The site on this TonB protein, from the Gram-negative bacterium Roseomonas, posed a problem of mixed chemistry. Methionines and aromatic rings formed a greasy patch, bordered by basic side chains, glutamines and exposed backbone. A binder had to cover the nonpolar surface while leaving the polar groups with partners or with access to water.

The target sequence was: MRIQGANPGADWMAAFRAWLDRNGYYPQMAAMAGEDGTATVRFTVLKNGRVQDLRLVSRSGSKWLDMGAQAMLRDKTLPPFPEGTRADSTEITLTIDYILIRR

The starting design was a helical minibinder of 85 residues: DVERKLDHIMLDIKIIKDMVKEMLDEGDKDEKKREYLIKLKKIFEVQFYRRIKTSTTLSKKTKKKRIKEFKKMTKKLEKLLKKLN

Modelled complex:
Amino acid sequence: MRIQGANPGADWMAAFRAWLDRNGYYPQMAAMAGEDGTATVRFTVLKNGRVQDLRLVSRSGSKWLDMGAQAMLRDKTLPPFPEGTRADSTEITLTIDYILIRR
Amino acid sequence: DVERKLDHIMLDIKIIKDMVKEMLDEGDKDEKKREYLIKLKKIFEVQFYRRIKTSTTLSKKTKKKRIKEFKKMTKKLEKLLKKLN
């Protein structure tokens, strides 16, 4: 997964990457159908970690992956901004590369 | 672990819910698509309850909490599916 755009600092970015590692998943129907691709979502994160204005900005080619990228974030509380952060919110563009790896 | 797998099944249900909401918003009346989504809901419900039933690492309290949360979610999805009818 790749995170691009403005952020409230390196400490928050590290916390969000850790959150993604814990909370990311590959939708079952996409995996079973052999579907992969790249989905891009955009959203606003508030100082308290709340997600607003979540939307898909680039389609992966799989409806399951596109909906999954949004479902992963919808109604979730992300890490709050570090103490002392002046920004009340920031806009994040998250690019998720869904890759099926054959073993 | 079991809780992570339960979370993934819940996300699969959220995807179905979002697809049903999109169908309602667009007036999509594709009966085969509706029946397919109902079948998937049942499959994921079976998966969820099997993982709860067979888990030896989840406490009784955690199992009750996860079942309550899952039922709330699937009940909402069932209501949306009825609106497509």

All structures and outcomes here were computed rather than measured, with each effect judged by comparing how the predicted interfaces scored.

In the starting model, binder helix 1 lay across the site. Its H8, L11, I15 and M19 covered a strip running from target Y25 to W64 and M67, while its R4, D12, D18 and E22 made polar contacts. Helix 2 brought L40, F44 and Q47 to the region around target Q28 and M29. Each mutant was made from, and compared with, the best design so far, which I call the reference.

The first mutant, R4→P/L11→D/Q47→L, ranked far lower than the starting design. Binder L11 had rested on target Y25 and A71, while R4 had hydrogen bonded to the backbone of target D21 and R22, and Q47 to target Q28. The mutant had no reliable placement, so its contacts could not be read. A carboxylate on a nonpolar surface and a proline in a helix were both plausible liabilities.

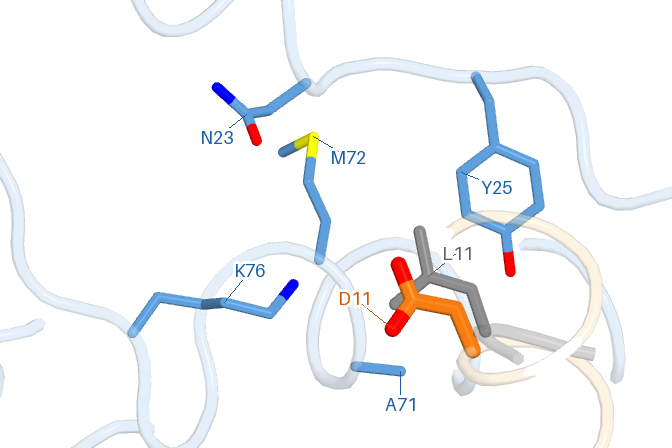
Binder L11→D near target Y25, A71 and M72, with the old side chain in gray, the new one in orange and target residues in blue. These views use one predicted model apiece and draw its polar contacts as dashes; only those that persist from model to model count as bonds in the text.

H8→Y/L11→V/F44→L scored far below the reference. Binder H8 and L11 had shared target Y25, and F44 had covered target Q28 and M29. Shrinking two hydrophobic side chains while enlarging a nearby ring may have spoiled the fit, but the predicted complex was too uncertain to show how.

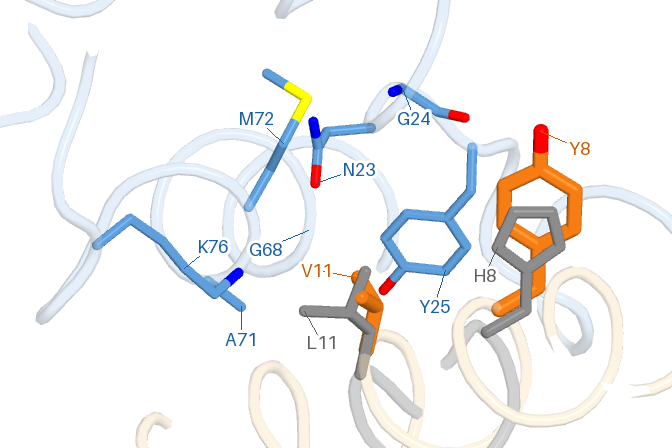
Binder L11→V and H8→Y, laid onto the earlier design's pose, near target Y25, A71 and M72.

With L11→R/K14→Y/E22→R, the design ranked far lower. Tyrosine removed the positive charge that binder K14 had held near target K76. However, one arginine replaced the leucine on target Y25 and A71, and the other reversed the charge that had paired with target K63. No dependable pose emerged, and either arginine could have outweighed any relief at position 14.

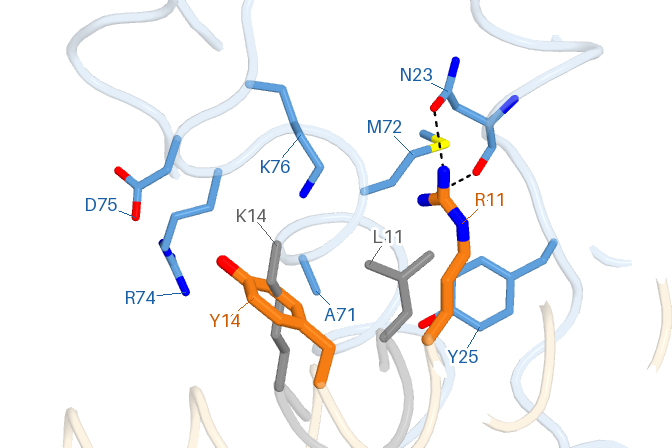
Binder L11→R and K14→Y with target Y25, A71, R74 and K76.

The single swap D18→I scored below the reference. Binder D18 had lain against target M67 and formed a salt bridge with target R74, and isoleucine kept only the methionine contact. The lost bridge was the visible difference, though not necessarily the cause, since a β-branched side chain might also have sat awkwardly at this point on the helix.

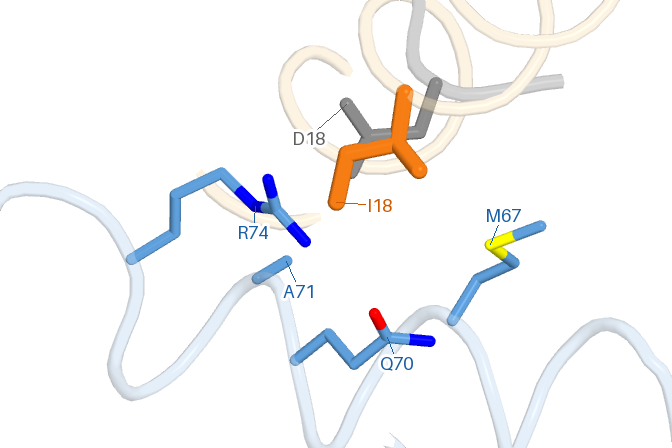
Binder D18→I beside target M67, Q70 and R74.

Next came I15→T/M19→L/Q47→E, which ranked far lower. Binder I15 had nestled among target P27, W64, M67 and G68, with M19 alongside on target K63, W64 and M67. Threonine put a hydroxyl at a largely nonpolar position, leucine changed the neighbouring shape, and glutamate charged a partner of target Q28. The mutant could not be placed with confidence, and the three effects could not be separated.

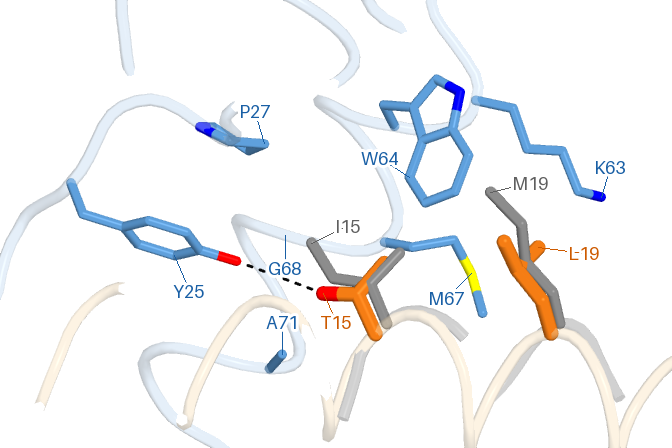
Binder I15→T and M19→L among target P27, K63, W64 and M67.

R4→W/Y36→W/F44→L also scored far below the reference. It removed the arginine that had bonded to the target backbone, enlarged a helix 2 residue that had only grazed target M29 and W64, and took away the ring over target Q28 and M29. The pose was again unreliable. F44→L had now appeared in two such mutants, which made it a suspect without isolating it.

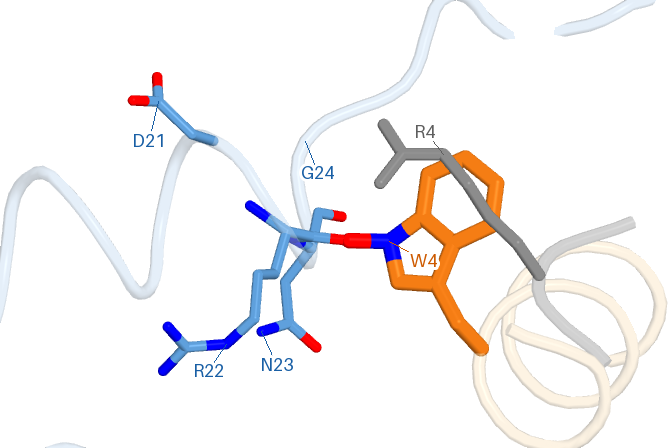
Binder R4→W next to target D21, R22, N23 and G24.

The mutant R4→V/I15→R/Y36→P ranked far lower than the reference. No trustworthy complex was predicted, so any explanation rested on chemistry. Arginine would have brought a long, charged side chain to the spot beside target W64 and M67 that binder I15 had filled, and proline could have distorted helix 2.

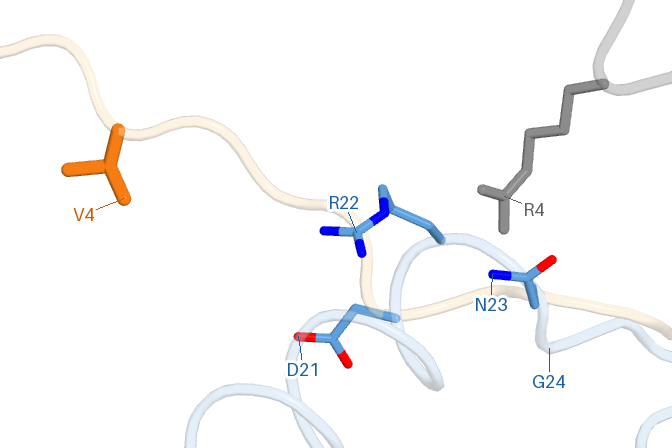
Binder R4→V, laid onto the earlier design's pose, near target D21 and R22.

On its own, R4→Q scored about level with the reference. The hydrogen bonds to the backbone of target D21 and R22 disappeared, and glutamine merely brushed R22. Those bonds apparently contributed little, perhaps because water could replace them at the edge of the interface.

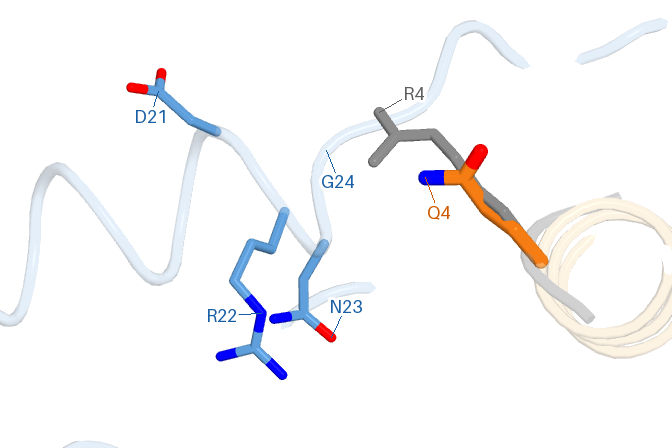
Binder R4→Q alongside target D21, R22 and N23.

K21→E ranked higher and became the reference. Neither side chain at this helix 1 position kept a steady contact with the target, although binder I15 gained contacts with target Y25 and M29. Reducing the positive charge of a lysine-rich binder may have suited a site with a basic rim, but no direct contact explained the gain.

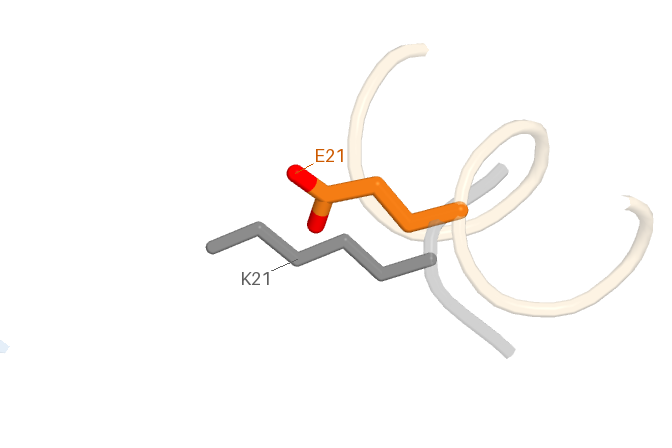
Binder K21→E, with no target residue close enough to be drawn.

On that background, D12→S/L40→A/F44→L scored far below the reference. Binder D12 had hydrogen bonded to both the backbone and the side chain of target Q28, L40 had touched target M29 and W64, and F44 had covered target Q28 and M29. All three swaps trimmed side chains around the same stretch of target, probably leaving it poorly supported, and the mutant's placement was uncertain.

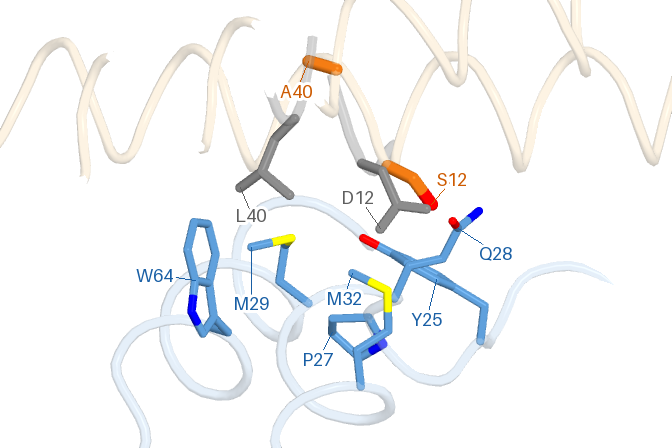
Binder D12→S and L40→A around target Q28, M29 and W64.

The combination M19→Y/L40→R/E69→Y scored above the reference, and all three swaps were carried forward. Binder Y19 lay on target K63, W64 and M67 as methionine had, now with a broad ring. R40 kept target M29 and reached M32 in place of W64, presumably using its aliphatic stem, while Y69 on helix 3 made no lasting contact.

Elsewhere, binder I16 and Y36 settled against target M29, I15 lost its contacts with target Y25 and M29, and D12 lost its bond to the side chain of target Q28. The gain may have come from this repacking, but no single swap could be credited.

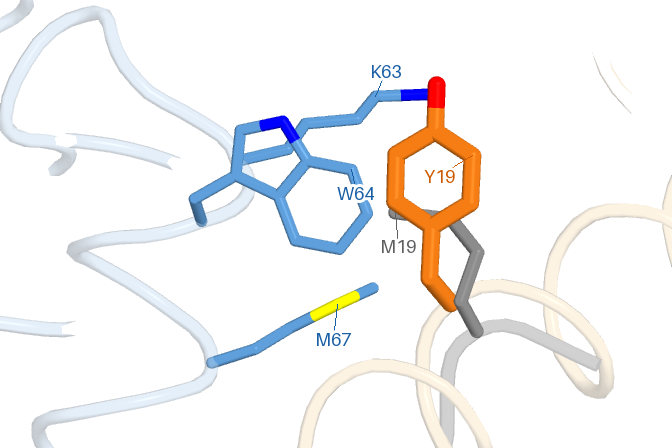
Binder M19→Y against target K63, W64 and M67.

I15→A ranked far lower than this new reference. Isoleucine had reached target P27, W64, M67 and G68, whereas alanine reached only W64. Binder I16 picked up a contact with that tryptophan, but D12 no longer leaned on target Y25. A methyl group was probably too small to fill the centre of the hydrophobic patch.

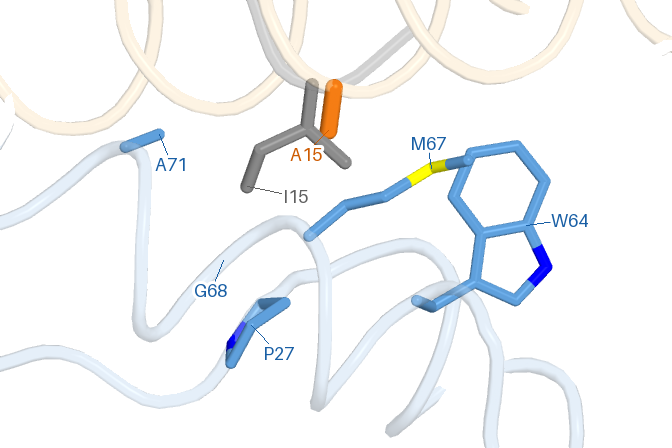
Binder I15→A facing target P27, W64, M67 and G68.

D18→R left the ranking essentially unchanged. Arginine stayed against target M67 but lost the salt bridge to target R74, while binder I16 gained target W64 and D12 lost its packing against target Y25. Since even a charge reversal was tolerated, the bridge looked dispensable in this background. The earlier cost of isoleucine may therefore have owed more to its shape.

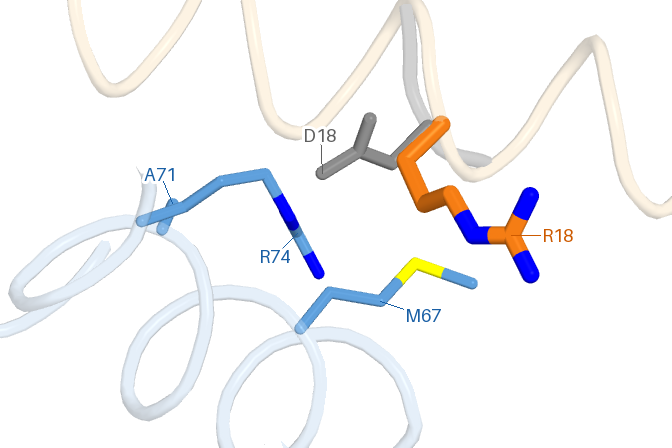
Binder D18→R near target M67, A71 and R74.

I15→V/D18→M/T74→V ranked higher, and this mutant became the reference. Binder V15 held on to target W64 and M67, though not P27 or G68, so valine seemed to retain enough of the bulk that alanine lacked. M18 gave up the salt bridge and lay along target M67 and Q70, a reasonable setting for a flexible nonpolar chain. V74 on helix 3 had no persistent contact with the target. Which swap drove the gain remained unresolved.

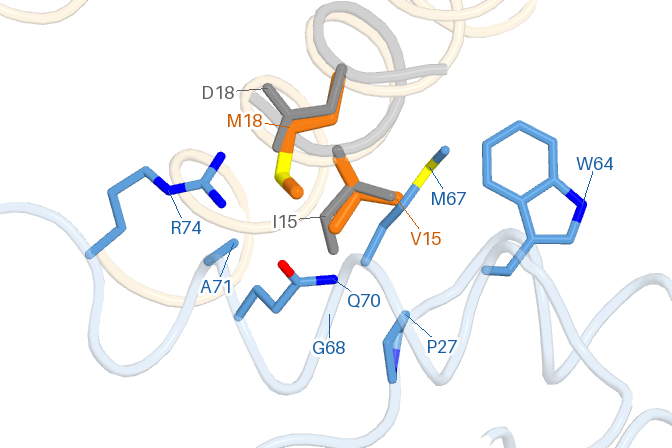
Binder I15→V and D18→M with target W64, M67, Q70 and R74.

M18→H scored on a par with the reference, so methionine stayed. Histidine kept the contact with target M67 and exchanged that with Q70 for a hydrogen bond to R74. Binder D12 and Q47 also gained hydrogen bonds to target Q28. These polar contacts brought no net benefit, possibly because forming them meant giving up bonds to water.

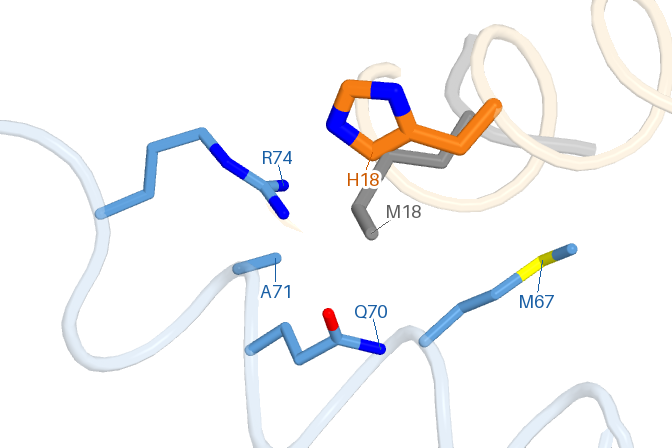
Binder M18→H beside target M67, Q70 and R74.

The swap R4→K made no appreciable difference to the rank and was not kept. By this stage binder R4 only skimmed target D21 and R22, and lysine did the same. The close approach of binder K14 to target K76 also vanished, without any evident reward for separating the like charges.

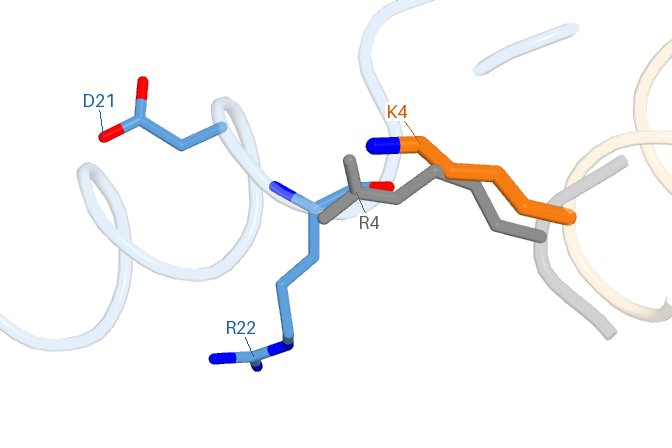
Binder R4→K next to target D21 and R22.

R4→Y ranked about even with the reference, which again stayed in place. Tyrosine replaced the glancing contacts of arginine with a hydrogen bond to the backbone of target G24. Together with glutamine and lysine, it suggested that this peripheral position accepted quite different side chains.

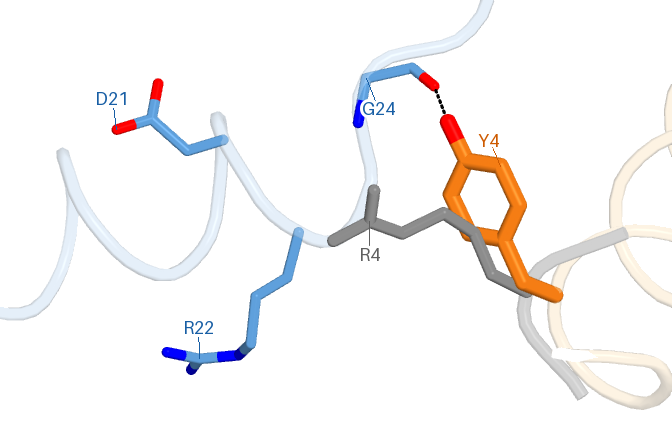
Binder R4→Y near target D21, R22 and G24.

With D12→T, the design scored far below the reference. Binder D12 had sat against target Y25 and Q28, hydrogen bonding to the tyrosine and to the glutamine's backbone, and this one swap left the complex without a credible pose. Threonine, neutral and β-branched, probably could not reproduce the reach and geometry with which the carboxylate accepted those bonds.

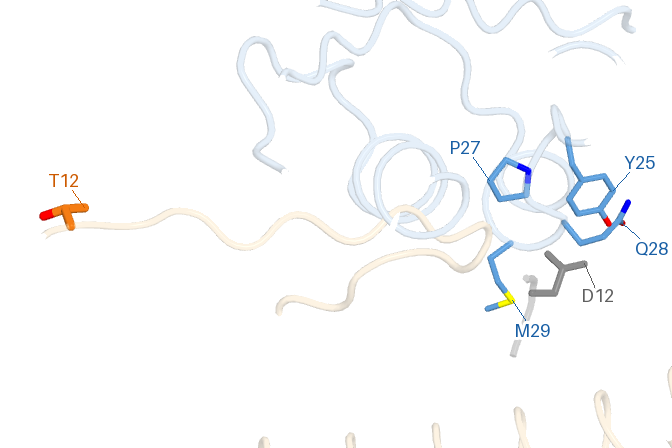
Binder D12→T, laid onto the earlier design's pose, with target Y25, P27, Q28 and M29.

The best design overall carried I15→V/D18→M/M19→Y/K21→E/L40→R/E69→Y/T74→V. It ranked far higher than the start, and its interface was predicted with confidence.

Its sequence was: DVERKLDHIMLDIKVIKMYVEEMLDEGDKDEKKREYLIKRKKIFEVQFYRRIKTSTTLSKKTKKKRIKYFKKMVKKLEKLLKKLN

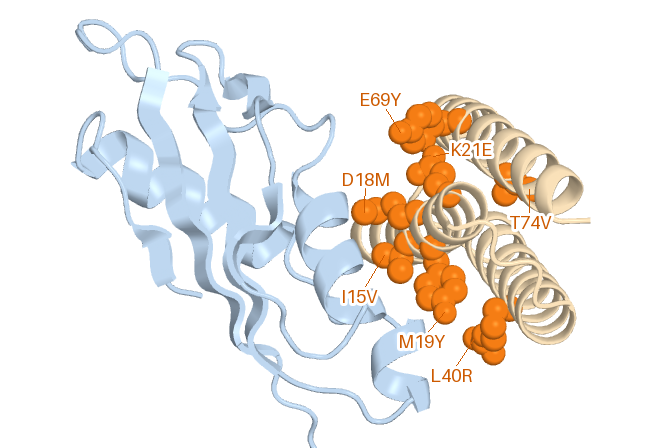
The whole final complex, with the target in pale blue, the binder in pale orange and the side chains that differ from the start as orange spheres.

For this target, the predictions favored a hydrophobic helix face with a well-placed polar anchor. The clearest preferences were for aspartate at binder position 12, bonded to target Y25 and the Q28 backbone, and for isoleucine or valine at 15, against target W64 and M67. Around them, the best model placed binder H8 and L11 on target Y25, Y19 on target K63, W64 and M67, and E22 in a salt bridge with target K63. Binder I16, Y36, R40 and F44 surrounded target M29, and L37 met target W64. Support for these surrounding positions came only from modelled contacts and combined swaps.

Binder position 18 accepted several side chains that could lie along target M67, though isoleucine was disfavored. Position 4 was permissive in single swaps, and glutamate was preferred to lysine at 21 despite having no steady contact. The predictions argued most directly against threonine at 12 and alanine at 15, and more tentatively against charge at 11 or 15, proline within the helices and loss of the F44 ring. Extra hydrogen bonds at the rim offered no predicted advantage.